Mutating a nanobody against a phage protein

Target, a phage protein: MTAAVGFPDAEQVAENLLADLGYACKWLPDDLEANLPVLLVTRIGGTDDGVTDRAEVQVDVWHVDRPQAWALASKVRDRINVLASGGDVAGVWVDHARVLVAGQQIPTENPDDRRVVQTVRIDMRPPL

Starting nanobody, numbered sequentially rather than by an antibody scheme: EVQLVESGGGLVQAGGSLRLSCVASGITVSERRLAWYRQPPGNERDWVATINKYGTNYADSVKGRFTVSRDNAKNTLYLQMNSLEPEDTATYYCWDFDNGIWGQGTLVTVSS

All structures and binding effects described here come from computation, not from experiment.

What happens with aspartate in place of the nanobody's Tyr54? This CDR2 tyrosine hydrogen-bonds to the backbone of target Asp20 and Gly22 and rests against Leu21, Gly22 and Pro37, all in loops.

Prediction: The mutant ranks far below the starting design, which remains the reference for comparison. No reliable bound arrangement emerges. Aspartate probably covers too little of this patch, and its negative charge may be unwelcome near target Asp20.

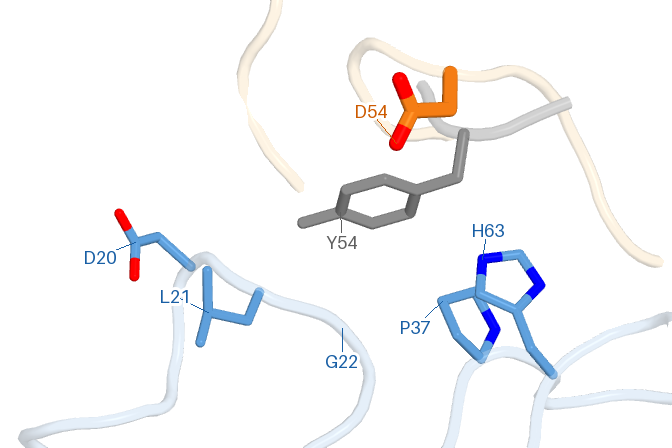
Aspartate in place of Tyr54 near target Asp20, Leu21, Gly22 and Pro37, with the old side chain gray, the new one orange and target residues blue. Throughout, dashed lines are the polar contacts of just the one model drawn; the description keeps to bonds found in a majority of the models.

How does phenylalanine fare in place of the same Tyr54? It has the ring that lies against the target loops but lacks the hydrogen-bonding hydroxyl.

Prediction: Predicted binding is improved, and this mutant becomes the reference. Phe54 lies against target Asp20, Leu21, Gly22 and Pro37 without hydrogen bonds. The ring seems to be what counts, and the hydroxyl's bonds may not repay the cost of pulling it out of water.

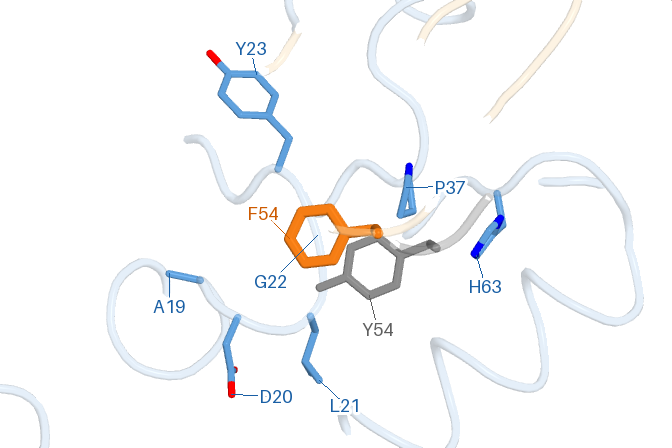
Phenylalanine in place of Tyr54, with target Asp20, Leu21, Gly22 and Pro37.

What does lysine do in place of Phe97? This CDR3 ring sits against Ala34 and Asn35 in a target helix.

Prediction: The mutant is a poorer predicted binder, so Phe97 stays. Lys97 only grazes target Asn35. A flexible, charged chain is probably a poor substitute for a flat face against the helix.

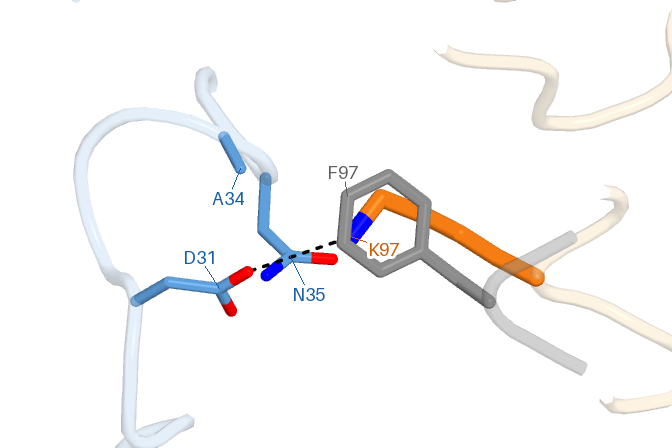
Lysine in place of Phe97, with target Asp31, Ala34 and Asn35.

What follows from leucine in place of Phe54, the CDR2 ring covering target Asp20, Leu21, Gly22 and Pro37?

Prediction: Predicted binding is greatly reduced, and the reference is unchanged. The complex cannot be modelled with confidence. Being hydrophobic is apparently not enough here, since branched leucine lacks a ring's reach and flatness.

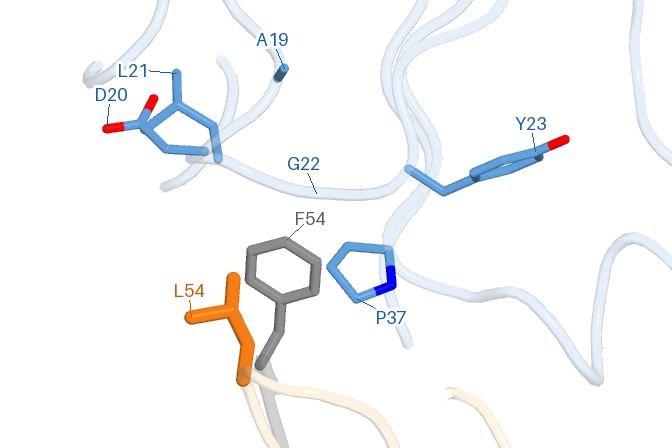
Leucine in place of Phe54, overlaid on the reference pose near target Asp20, Leu21, Gly22 and Pro37.

What is the effect of glutamate in place of the nanobody's Arg33? In the reference, this CDR1 arginine leans on Tyr23 in a target strand and hydrogen-bonds to target Asn35.

Prediction: This mutant is expected to be a much weaker binder and is set aside. It finds no dependable placement on the target. Arginine's flat, positive tip can both lie against an aromatic ring and donate hydrogen bonds, and glutamate likely fails to replace that combination.

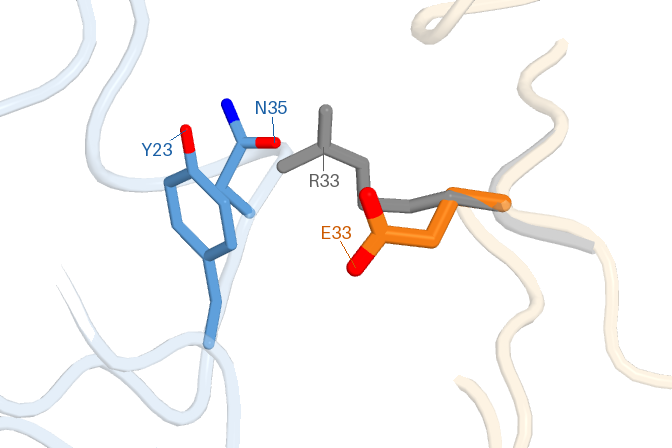
Glutamate in place of Arg33, overlaid on the reference pose beside target Tyr23 and Asn35.

What about serine in place of Thr50? This CDR2 threonine touches target Ala34 and hydrogen-bonds to its backbone.

Prediction: The mutant ranks far higher and becomes the reference, carrying both Ser50 and Phe54. Serine keeps the same contacts with target Ala34. Elsewhere, nanobody Asn57 shifts its hydrogen bond from the backbone of target Glu33 to that of Leu36, and nanobody Phe97 loses touch with Ala34. Removing a methyl group may let the helix settle more comfortably, though the contacts alone do not explain so large a gain.

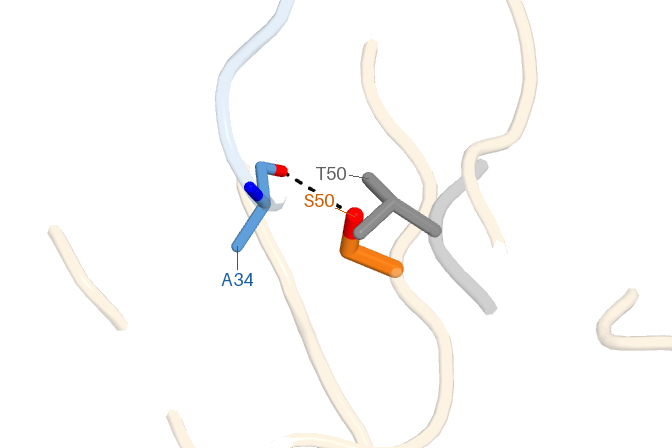
Serine in place of Thr50, with target Ala34.

How does the design respond to valine in place of Ser50, whose hydroxyl bonds to the backbone of target Ala34?

Prediction: It is a far poorer predicted binder, and Ser50 is kept. No convincing complex results. Valine is shaped much like threonine but has no hydroxyl, so it probably adds crowding while giving up the hydrogen bond.

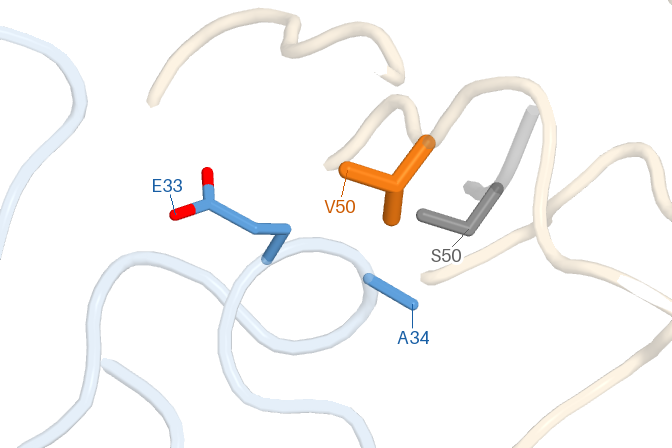
Valine in place of Ser50, with target Glu33 and Ala34.

What happens with tryptophan in place of Ser50, which sits directly against target Ala34?

Prediction: The mutant ranks much lower, leaving the reference as it is. Its position on the target is uncertain. The double ring is probably too large for a spot where even threonine does less well than serine.

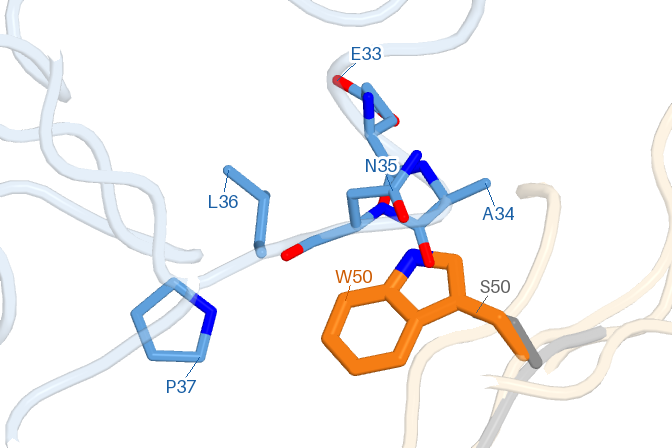
Tryptophan in place of Ser50, overlaid on the reference pose near target Glu33, Ala34, Asn35 and Leu36.

How does methionine fare in place of Asn57? This CDR2 asparagine now hydrogen-bonds to the backbone of Leu36, in a target loop.

Prediction: Predicted binding is reduced, so Asn57 stays. Met57 rests against target Leu36 but makes no hydrogen bond. The nonpolar contact apparently does not make up for leaving that backbone without its partner.

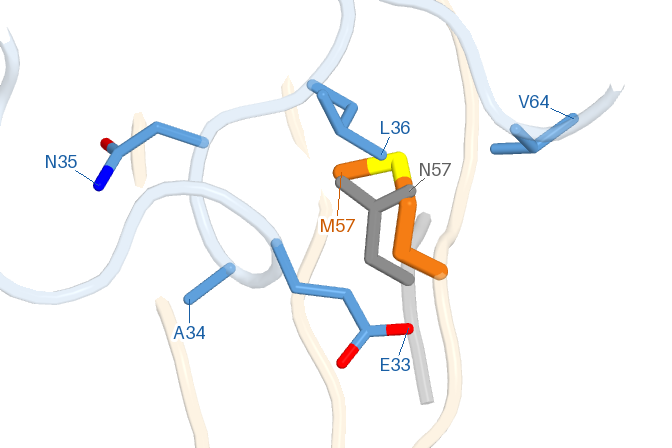
Methionine in place of Asn57, with target Asn35, Leu36 and Val64.

What does glycine do in place of Phe97, the CDR3 ring that now lies against target Asn35?

Prediction: A much weaker binder is expected, and the mutation is dropped. Gly97 makes no lasting contact with the target. Together with the lysine mutant, this suggests that the ring's packing matters, although glycine may also loosen CDR3.

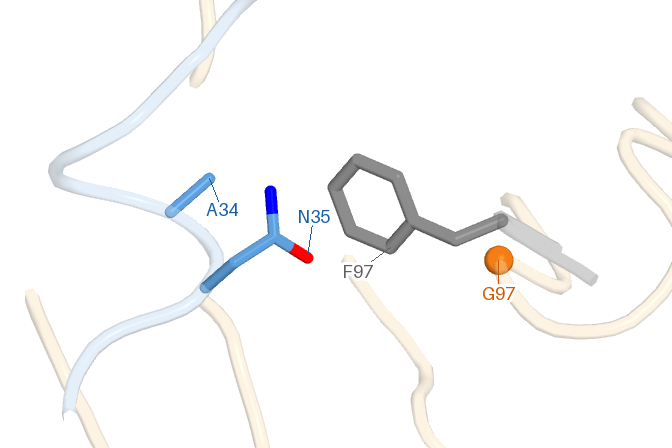
Glycine in place of Phe97, with target Ala34 and Asn35.

What follows from tyrosine in place of Ser50? The serine touches target Ala34 and bonds to its backbone, and tyrosine also carries a hydroxyl.

Prediction: Predicted binding is sharply reduced, and the reference stands. No trustworthy bound structure emerges. Tyrosine holds its hydroxyl at the far end of a ring, probably too far out to make serine's bond and with too much bulk to fit.

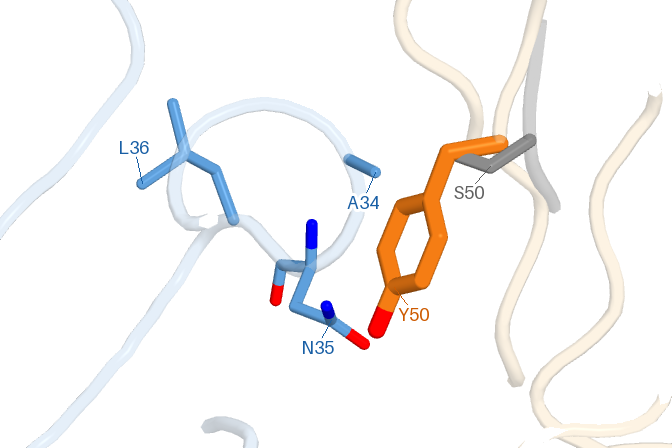
Tyrosine in place of Ser50, overlaid on the reference pose near target Ala34, Asn35 and Leu36.

What is the effect of tryptophan in place of the nanobody's Arg33, which contacts target Tyr23 and hydrogen-bonds to Asn35?

Prediction: The mutant falls far below the reference in rank, so arginine remains. The binding arrangement is left unresolved. Tryptophan can stack on rings, but it is rigid and uncharged and may be unable to reach both of arginine's partners.

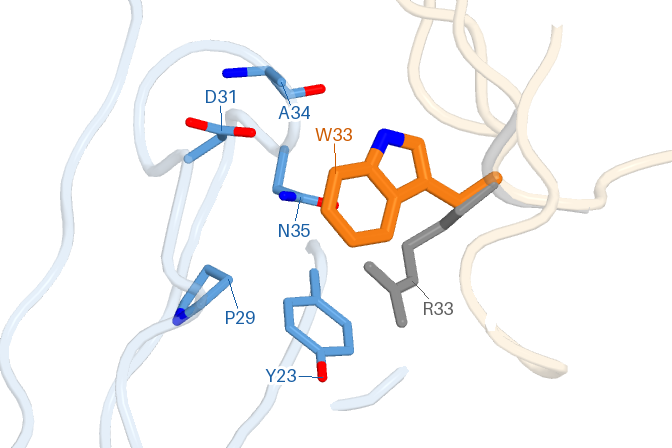
Tryptophan in place of Arg33, overlaid on the reference pose near target Tyr23, Asp31 and Asn35.

With Ser50 present, how does tyrosine fare in place of Phe54, which covers target Asp20, Leu21, Gly22 and Pro37?

Prediction: It makes a poorer predicted binder, and Phe54 is retained. Tyr54 covers the same residues and adds hydrogen bonds to the backbone of target Ala19 and Gly22. Phenylalanine is thus favored with either threonine or serine at nanobody position 50. Extra hydrogen bonds need not help, perhaps because they only replace bonds to water.

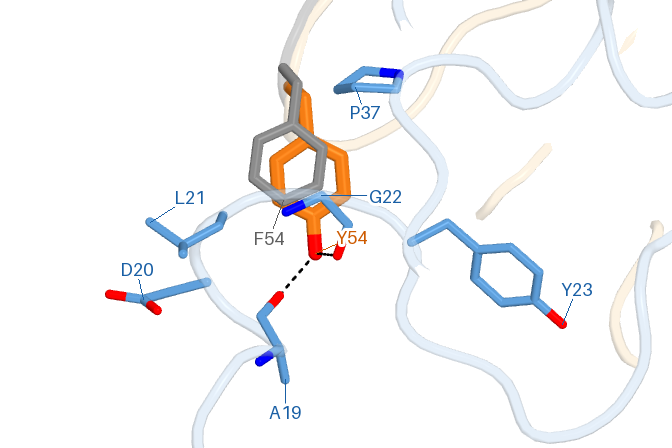
Tyrosine in place of Phe54, with target Ala19, Asp20, Leu21, Gly22 and Pro37.

What about glutamine in place of Phe54, putting an amide where the ring meets target Asp20, Leu21, Gly22 and Pro37?

Prediction: This mutant is expected to bind far more weakly and is not carried forward. It has no well-defined fit to the target. Charged, nonpolar and neutral polar replacements without a ring have all ranked much lower, which points to a need for an aromatic face.

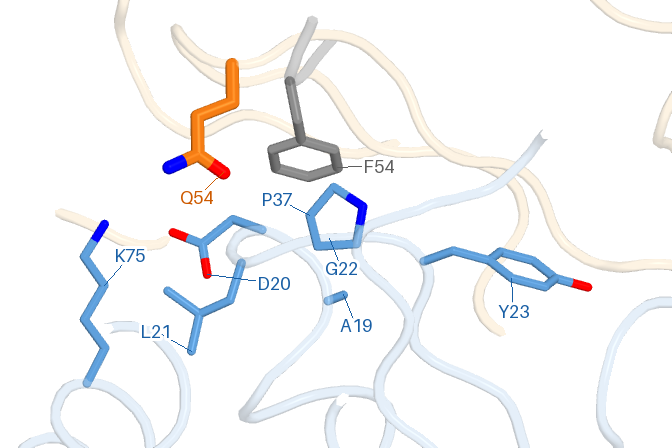
Glutamine in place of Phe54, with target Asp20, Leu21, Gly22 and Pro37.

What does glutamate in place of the nanobody's Arg33 do now that the reference carries Ser50? The arginine still touches target Tyr23 and bonds to Asn35.

Prediction: The mutant again ranks far lower, and the reference holds. As before, no reliable complex is modelled. The gain from Ser50 apparently cannot offset the loss of arginine's contacts.

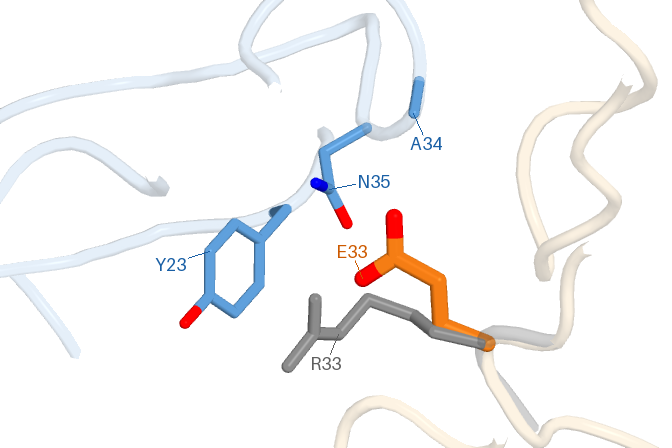
Glutamate in place of Arg33, overlaid on the reference pose near target Tyr23, Ala34 and Asn35.

How does aspartate fare in place of the nanobody's Arg33, between target Tyr23 and Asn35?

Prediction: Predicted binding is strongly reduced, so Arg33 stays. The placement on the target is again uncertain. Aspartate is short and negative and probably cannot span the two residues. Since neutral tryptophan also ranks far lower, charge reversal is unlikely to be the whole explanation at this position.

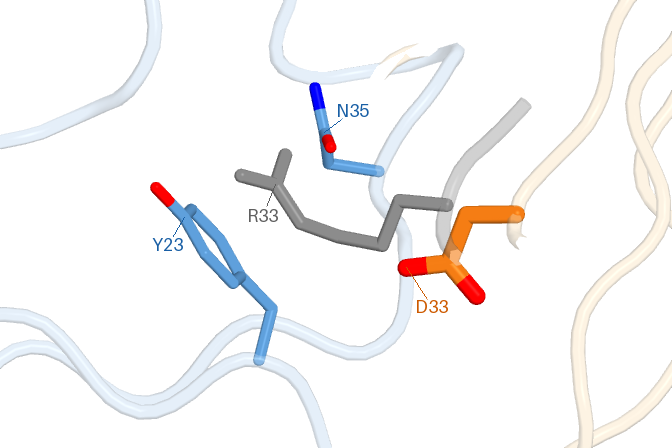
Aspartate in place of Arg33, with target Tyr23 and Asn35.

The best design overall has serine in place of Thr50 and phenylalanine in place of Tyr54. It ranks far higher than the start, and its interface is predicted with moderate confidence.

Final nanobody: EVQLVESGGGLVQAGGSLRLSCVASGITVSERRLAWYRQPPGNERDWVASINKFGTNYADSVKGRFTVSRDNAKNTLYLQMNSLEPEDTATYYCWDFDNGIWGQGTLVTVSS

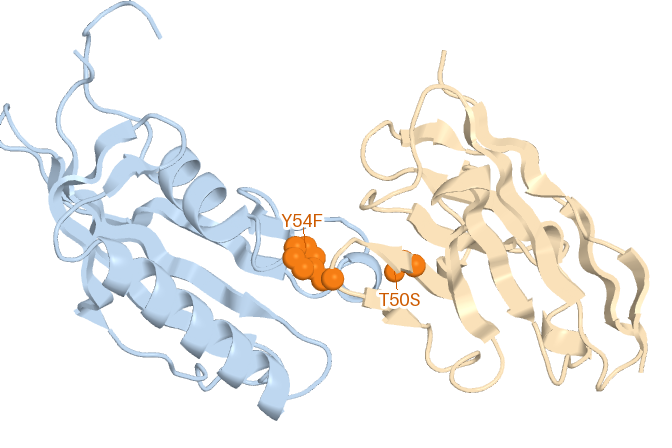
The whole final complex, with the target pale blue, the nanobody pale orange and the side chains that differ from the start as orange spheres.

For this target, the predictions favor an aromatic ring at nanobody position 54, preferably phenylalanine, over the loop patch of Asp20, Leu21, Gly22 and Pro37. They favor a small hydroxyl side chain at position 50, with serine ahead of threonine, bonding to the backbone of target Ala34. Nanobody Arg33 is preferred for bridging target Tyr23 and Asn35, Asn57 for bonding to the Leu36 backbone, and Phe97 for lying against Asn35.

Other nanobody residues contribute contacts but were never mutated, so their preferences are unknown. Framework Tyr37 bonds to target Asp31, framework Trp47 rests on target Glu33 and Ala34, and CDR2 Asn52 bonds to the target's Leu36 backbone.

On the nanobody, the predictions argue against giving up the ring at 54 or 97, placing valine or a large aromatic at 50, putting an acid or tryptophan at 33, and trading the hydrogen bond at 57 for nonpolar contact.